Minibinder mutations against a peptidase M28 domain-containing protein

Target, peptidase M28 domain-containing protein: MTKTFGTALNCIDGRTQIPVTKWLKRHFGVDYVDLITEPGMDRVLSQATYIELDRIRKNAVISIEAHHSKVIVVVGHYDCAANPVSDEQHFKDIQASVQTVRSWCLPVVVVGLWVDQFSDVYVIC

Starting binder: QLPFLINEAPNLIEVAAALIKFFIEAVQRYLSGDGEGKEEILEEIKKLKQAIKNTIEDIETTIKKIERAIKEQGQ

Here is the predicted structure of the unmutated complex.
Amino acid sequence: MTKTFGTALNCIDGRTQIPVTKWLKRHFGVDYVDLITEPGMDRVLSQATYIELDRIRKNAVISIEAHHSKVIVVVGHYDCAANPVSDEQHFKDIQASVQTVRSWCLPVVVVGLWVDQFSDVYVIC
Amino acid sequence: QLPFLINEAPNLIEVAAALIKFFIEAVQRYLSGDGEGKEEILEEIKKLKQAIKNTIEDIETTIKKIERAIKEQGQ
Repeated sequence: MTKTFGTALNCIDGRTQIPVTKWLKRHFGVDYVDLITEPGMDRVLSQATYIELDRIRKNAVISIEAHHSKVIVVVGHYDCAANPVSDEQHFKDIQASVQTVRSWCLPVVVVGLWVDQFSDVYVIC
Repeated sequence: QLPFLINEAPNLIEVAAALIKFFIEAVQRYLSGDGEGKEEILEEIKKLKQAIKNTIEDIETTIKKIERAIKEQGQ
């Protein structure tokens, strides 16, 4: 049997990893999640002007080409040290980050996720 | 958090739409295949069916939460 993978562009914050993995398993039926991290991923991807963006893109391409992932989730979360802004600004950062990832024109579904203080996961876009 | 809930349902609908497309593509591959890998395609179809079911359940739950929030605001 072939195992399936999803791709997460996540904060390094460990509080997000299990909730996001559970969400991908529930809503995409994946067996594994390739985890690509930056401190404050929603801030990093929303800015779109840095060499870090190309490195993140390269890692996402590996997940798609080597593991055949068909979904990328972009994750923001509460109490983020590297992006210490309001929840509302996080939602804007997630939306902009998803636009950045979609601009890469990869053959995947891109979904923006928010992880709250209760470990609940919400779809932003 | 009524404004947040109002957006959750449409966003989950977009997830379900993507899953339905993946499901149909997998069925098409199964039907057009030469027999090679059909067992693996059937497992993919099964996983997508369950993911669609889970996503629809969460849409329904979100709608019920919205309805309850409206009733509580209406006093």

Every structure and binding outcome described here is a computational prediction, not a measurement.

1. The first step is p.Glu8His + p.Ala18Val, both in binder helix 1. Glu8 lies against target Tyr122 and hydrogen-bonds to the Val123 backbone, while Ala18 touches target Val109. The calculation favors the pair, which becomes the incumbent. His8 shifts to target Ile124, Val18 stays on Val109, and binder Val15 picks up target Val123. Fuller hydrophobic packing may explain the gain.

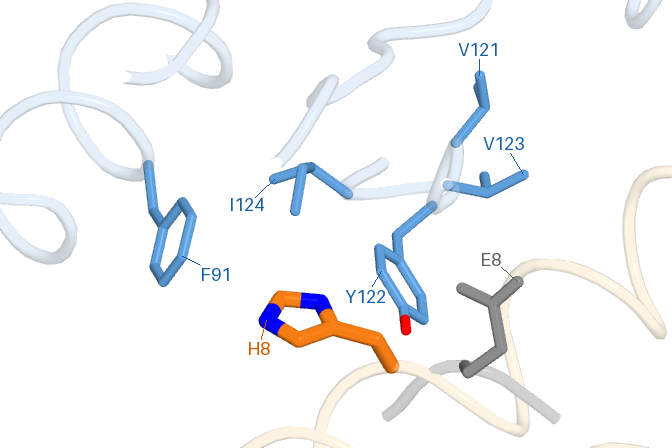
The p.Glu8His site, with the old side chain gray, the new one orange, and target residues, including Tyr122, Val123 and Ile124, blue. Only one of the repeated predictions is pictured each time, with dashes for its possible hydrogen bonds; the description keeps to bonds found in a majority of the models.

2. In p.Asn11Ile + p.Lys47Leu, the outgoing Asn11 (helix 1) hydrogen-bonds to the target backbone at Val123 and Ile124, and Lys47 (helix 2) forms a salt bridge with target Asp31. The step is strongly disfavored by the calculation. The binder cannot be placed reliably, perhaps because hydrocarbon side chains can supply neither polar interaction.

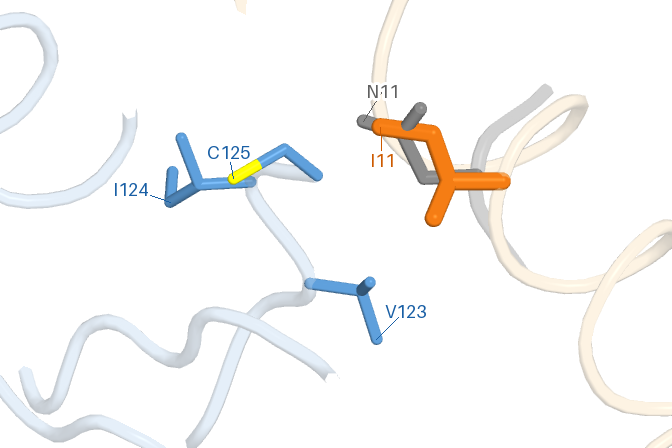
Mutation p.Asn11Ile beside target Val123, Ile124 and Cys125.

3. Helix 2 receives p.Glu40Asp + p.Ala51Leu. Glu40 hydrogen-bonds to target Thr2, and Ala51 rests on target His27 and Phe28. Predicted stability is essentially unchanged, so the incumbent stays. Leu51 also reaches target Gly29, but Asp40 only grazes Met1, and contacts with target Lys70 disappear. Gains and losses may cancel.

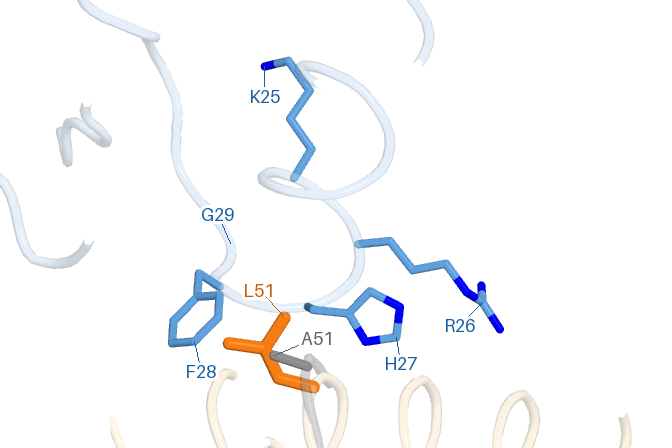
Mutation p.Ala51Leu with target His27, Phe28 and Gly29.

4. Next, p.Leu19Lys + p.Ala51Phe replaces a residue on each helix, both touching target His27 and Phe28. This is predicted to destabilize the complex greatly. Lys19 hardly reaches those residues, Phe51 extends to target Gly29, and binder Phe22 leaves Phe28. A charge beside this nonpolar patch, a crowding ring, or both could be responsible.

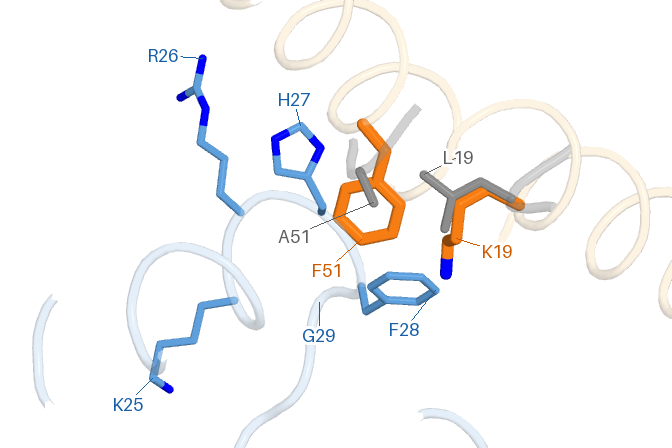
Mutations p.Leu19Lys + p.Ala51Phe around target His27 and Phe28.

5. With p.Asn11Met + p.Ala51Tyr, the substitutions fall on the amide bonded to the target's Val123–Ile124 backbone and the methyl against its His27 and Phe28. The calculation heavily disfavors them. Met11 lies along target Val123 to Cys125 without hydrogen bonds, Tyr51 adds Gly29, and binder Phe22 loses its packing. The ring may wedge the binder away.

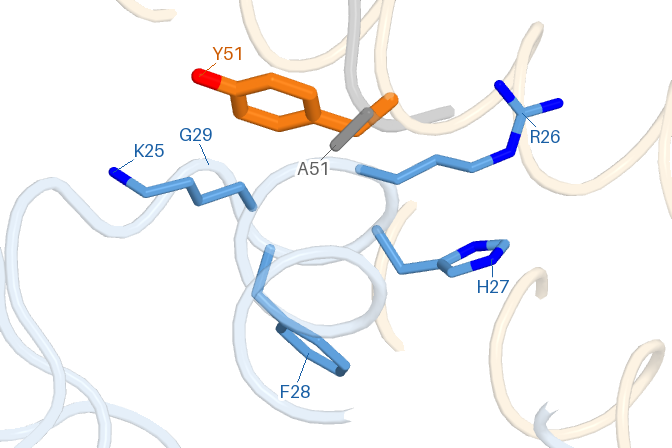
Mutation p.Ala51Tyr near target His27, Phe28 and Gly29.

6. The mutations are p.Val15Tyr + p.Asp58Trp. Val15 (helix 1) touches target Trp23, Phe28 and Val123, while Asp58 (helix 2) pairs with target Arg26 and hydrogen-bonds to His27. They are disfavored by the calculation by a wide margin. No dependable binding geometry emerges, so crowding and the loss of a charge pair are only plausible causes.

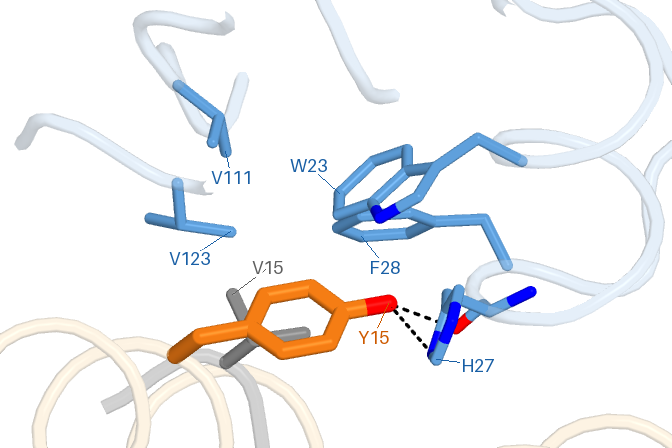
Mutation p.Val15Tyr among target Trp23, Phe28 and Val123.

7. This step makes p.Phe22Arg + p.Glu40Asp. Phe22 (helix 1) contacts target Phe28, Lys70 and Val109, and Glu40 bonds to target Thr2. The pair is predicted to stabilize the complex and is carried forward. Arg22 hydrogen-bonds to the Lys70 backbone, Asp40 keeps Thr2, and binder His8 now bonds to the target's Val123 backbone. A long hydrogen-bond donor may suit the Lys70 loop, although neither mutation is tested alone.

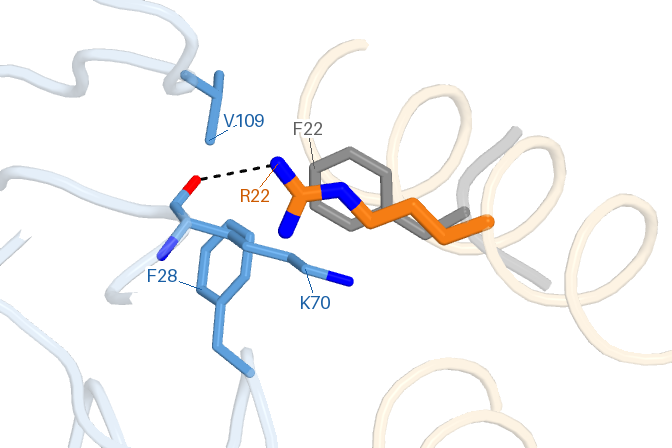
Mutation p.Phe22Arg with target Phe28, Lys70 and Val109.

8. On helix 2, p.Asn54Tyr + p.Asp58Ile replaces Asn54, which hydrogen-bonds with target Arg26, and Asp58, which engages both Arg26 and His27. A large destabilization is predicted. Both new side chains pack without polar bonds, and binder Glu57 also loses its salt bridge to Arg26. Packing alone apparently cannot replace this network.

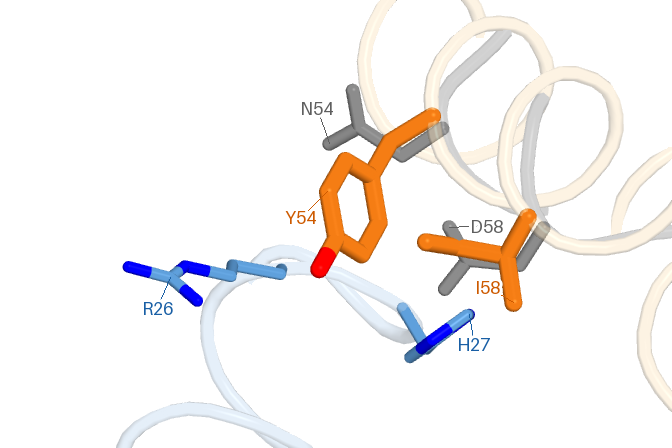
Mutations p.Asn54Tyr + p.Asp58Ile beside target Arg26 and His27.

9. The pair p.Asn54Lys + p.Glu57Pro alters the hydrogen-bonding Asn54 and the salt-bridging Glu57, helix 2 partners of target Arg26. The calculation strongly disfavors it. Lys54 puts a positive charge beside Arg26, and Pro57 makes no lasting contact. Repulsion and a proline-distorted helix are both likely costs.

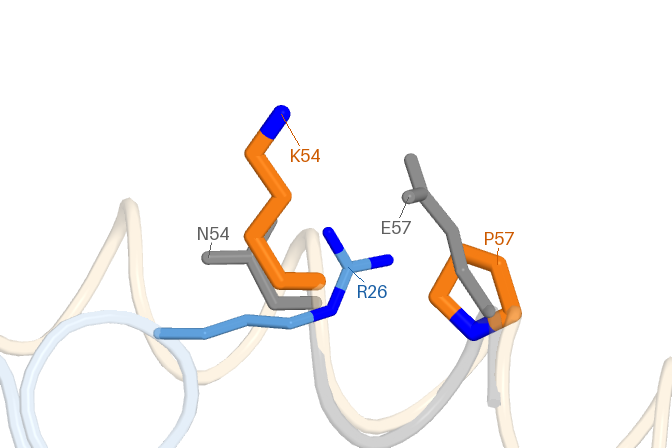
Mutations p.Asn54Lys + p.Glu57Pro near target Arg26.

10. Before p.Arg22Ala + p.Thr55Asn, Arg22 bonds to the target's Lys70 backbone and Thr55 (helix 2) to target His27. The change is predicted to destabilize the complex severely. Ala22 has no stable partner, and Asn55 bonds to the backbone of His27. Losing the loop contact and redirecting the His27 bond may both matter.

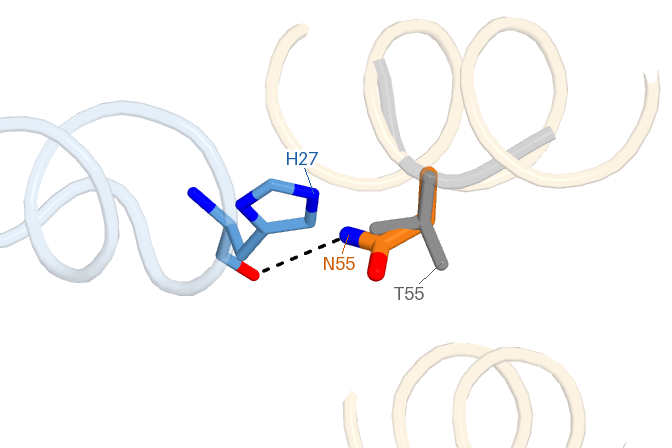
Mutation p.Thr55Asn with target His27.

11. For p.Leu12Ala + p.Lys65Glu, Leu12 (helix 1) starts against target Val123, while Lys65 (helix 2) merely brushes target Tyr122. The step is disfavored by the calculation. Ala12 scarcely reaches Val123, Glu65 holds no contact, and binder Phe4 leaves target Trp114 and Ile124. Thinner packing along the target strand is a likely cause.

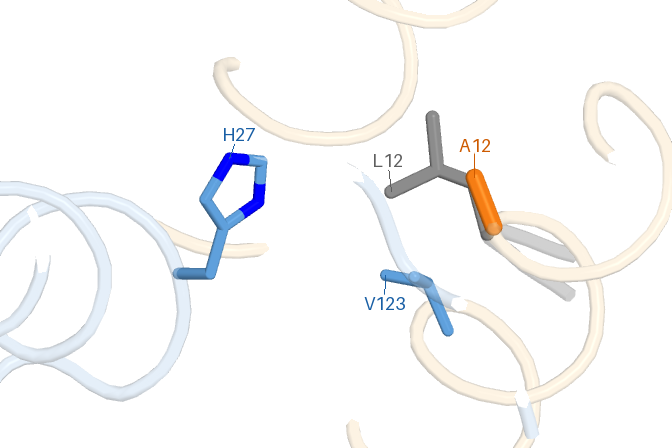
Mutation p.Leu12Ala with target His27 and Val123.

12. Next comes p.His8Met + p.Asn54Asp. His8 touches target Tyr122 and bonds to the Val123 backbone, and Asn54 bonds to the backbone of target Arg26. The calculation sharply disfavors the pair. Met8 packs against Tyr122 and Ile124 and Asp54 gains a salt bridge to Arg26, but neither bonds to the target backbone. Those bonds may be worth more than the added charge pair.

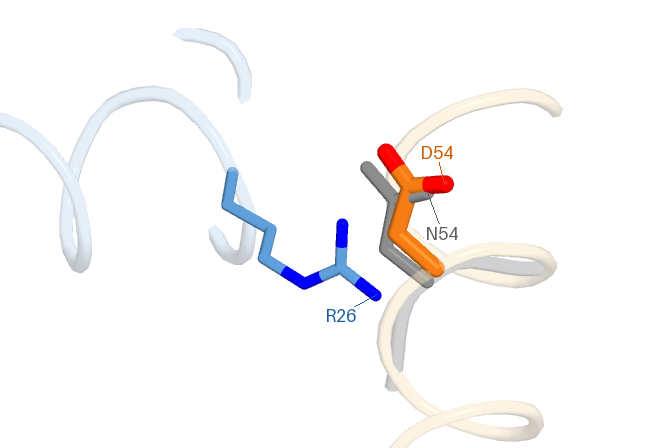
Mutation p.Asn54Asp beside target Arg26.

13. In p.Asp40Leu + p.Thr55Ala, the original residues hydrogen-bond to target Thr2 and His27, respectively. The complex is predicted to be greatly destabilized. Leu40 settles on target Met1, Ala55 only skims His27, and binder Ala51 loses target Phe28. Helix 2 probably depends on polar anchoring to stay seated.

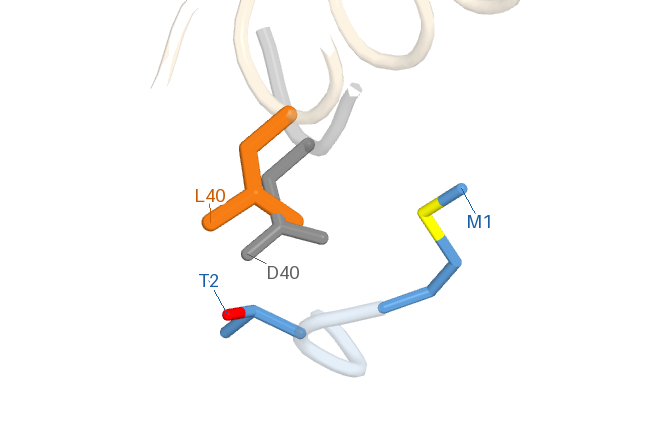
Mutation p.Asp40Leu near target Met1 and Thr2.

14. Early in helix 1, p.Pro3Ala + p.Pro10Ala replaces prolines that have no persistent target contact. The calculation favors this design, making it the incumbent. The alanines do not engage the target either, but binder Asn7 gains a hydrogen bond to the target's Ile124 backbone, and Asn11 reaches target Cys125. Alanine restores the backbone NH that proline lacks, so a more regular helix may position its neighbors better.

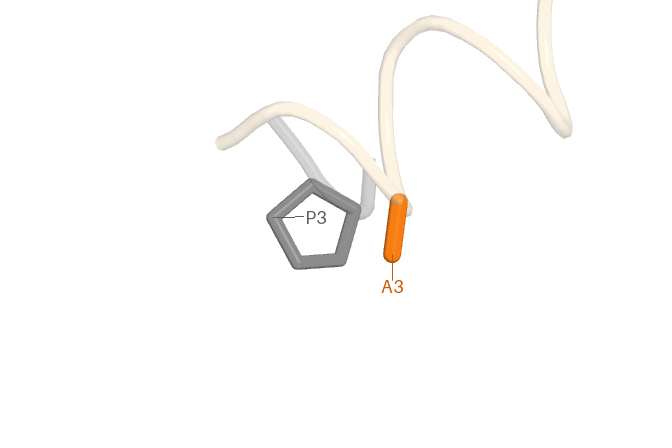
Mutation p.Pro3Ala, with no target residue near enough to draw.

15. The step is p.Leu12Trp + p.Lys47His. Leu12 touches target Val123, and Lys47 links to target Thr4 and Asp31. It is predicted to destabilize the complex substantially. Trp12 adds target Trp23 and His27, but His47 only grazes Gly29, and binder Asn7 loses its bond. The missing lysine interactions, or displacement by tryptophan, may outweigh the extra packing.

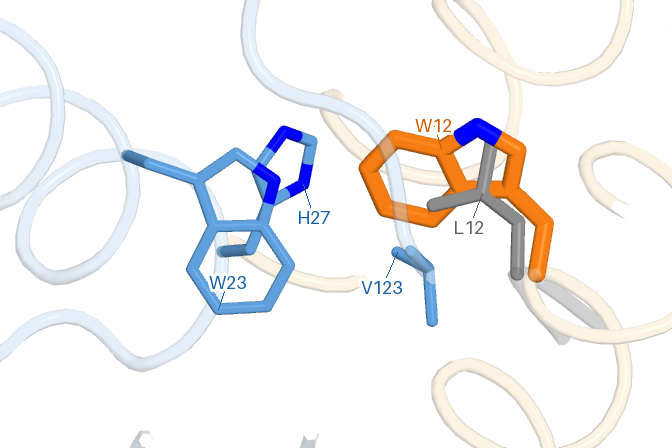
Mutation p.Leu12Trp among target Trp23, His27 and Val123.

16. With p.Asn11Tyr + p.Asp58Tyr, rings replace the amide bonded to the target strand and the acid paired with target Arg26. The calculation strongly disfavors the result. Tyr11 covers target Val123 to Cys125, and Tyr58 leans on His27. Neither retains its predecessor's polar bonds, which probably explains the drop.

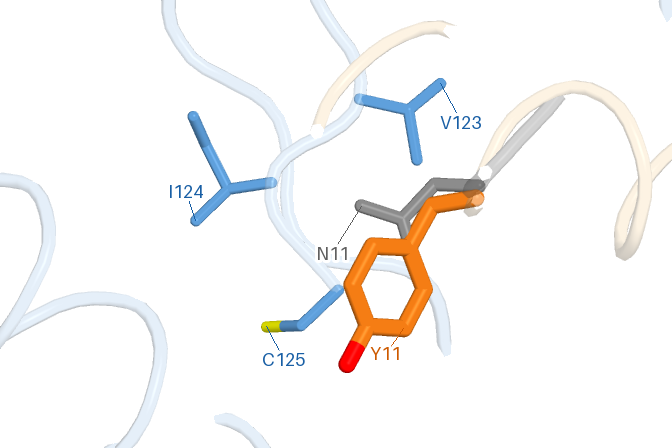
Mutation p.Asn11Tyr along target Val123, Ile124 and Cys125.

17. The pair p.Asn11Leu + p.Asn54Ala changes asparagines that bond to the target backbone, at Val123–Ile124 and at Arg26. Predicted destabilization is large. Both sites still pack, and Ala54 keeps its own backbone bond to Arg26. Since leucine is close to asparagine in size and other contacts persist, the missing amides are the likely cause.

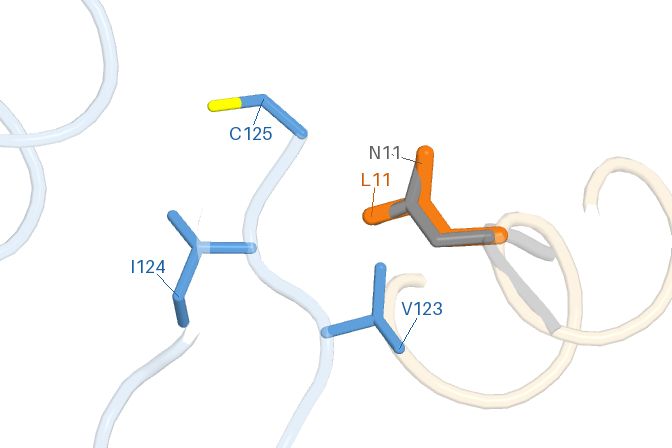
Mutation p.Asn11Leu beside target Val123, Ile124 and Cys125.

18. Helix 1 takes p.Phe4Trp + p.Asn11Glu. Phe4 sits among target Phe91, Tyr122 and Ile124, and Asn11 bonds to the strand backbone. The calculation disfavors the step. Trp4 trades Ile124 for target Trp114, while Glu11 packs without hydrogen bonds, presumably because a carboxylate cannot donate them.

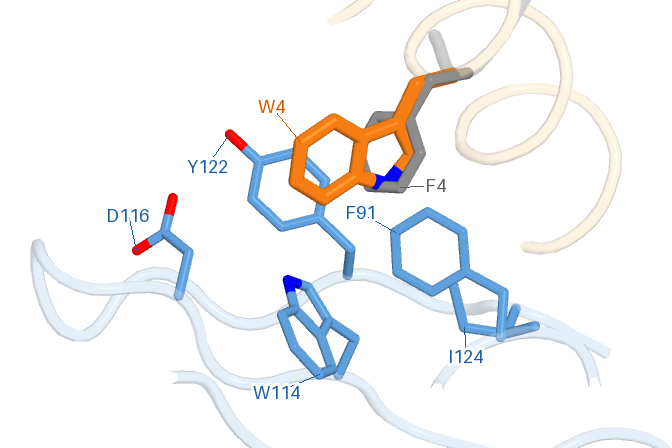
Mutation p.Phe4Trp with target Phe91, Trp114, Tyr122 and Ile124.

19. In p.His8Glu + p.Asn11Thr, both outgoing residues hydrogen-bond to the target backbone around Val123. The pair is predicted to destabilize the complex greatly. Glu8 keeps its bond but leaves target Tyr122, Thr11 only packs, and binder Asn7 releases target Ile124. Threonine, though polar, may be too short to stand in for asparagine.

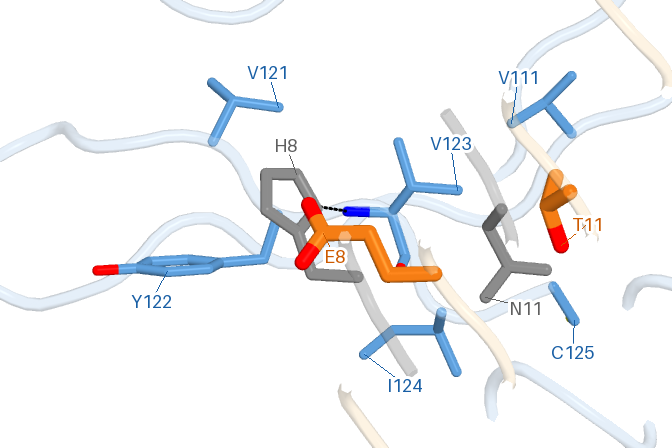
Mutations p.His8Glu + p.Asn11Thr along target Val121 to Cys125.

The best design is the incumbent from step 14, carrying p.Pro3Ala + p.Glu8His + p.Pro10Ala + p.Ala18Val + p.Phe22Arg + p.Glu40Asp. The calculation strongly favors it over the start and models its interface confidently.

Final binder: QLAFLINHAANLIEVAAVLIKRFIEAVQRYLSGDGEGKEDILEEIKKLKQAIKNTIEDIETTIKKIERAIKEQGQ

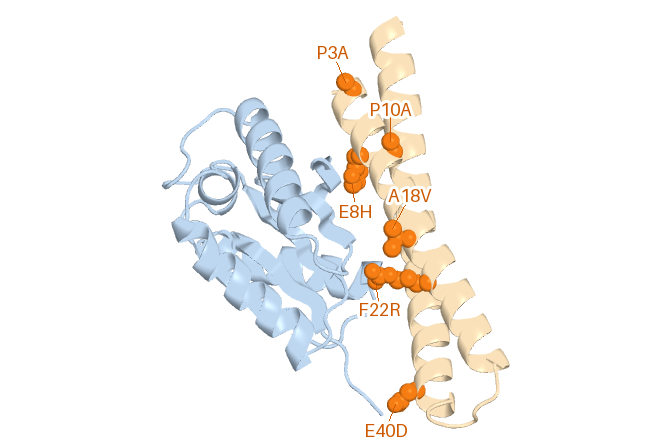
The whole final complex, with the target pale blue, the binder pale orange, and side chains that differ from the start as orange spheres.

Because mutations come in pairs, preferences at single positions are inferences. On helix 1, the predictions favor side chains that hydrogen-bond to the target's Val123–Ile124 backbone: binder Asn7, His8 and especially Asn11, whose every replacement occurs in a disfavored design. Around them, they favor hydrophobic packing, with binder Phe4 against target Phe91, Tyr122 and Ile124, Leu12 against Val123, Val15 and Leu19 against Phe28, and Val18 against Val109. The preferred helix also has alanine instead of proline at positions 3 and 10, and a long donor, Arg22, reaching the target's Lys70 backbone.

On helix 2, the predictions favor a polar network of binder Asn54, Thr55, Glu57 and Asp58 around target Arg26 and His27, with an acid at position 40 for target Thr2 and lysine at 47 for target Thr4 and Asp31. Binder position 51 suits alanine and appears to tolerate leucine. The predictions argue against aromatic rings at 51, lysine at 19 or 54, large rings at 12 or 15, and, most consistently, giving up the polar bonds at 11, 54, 55 and 58 for packing alone.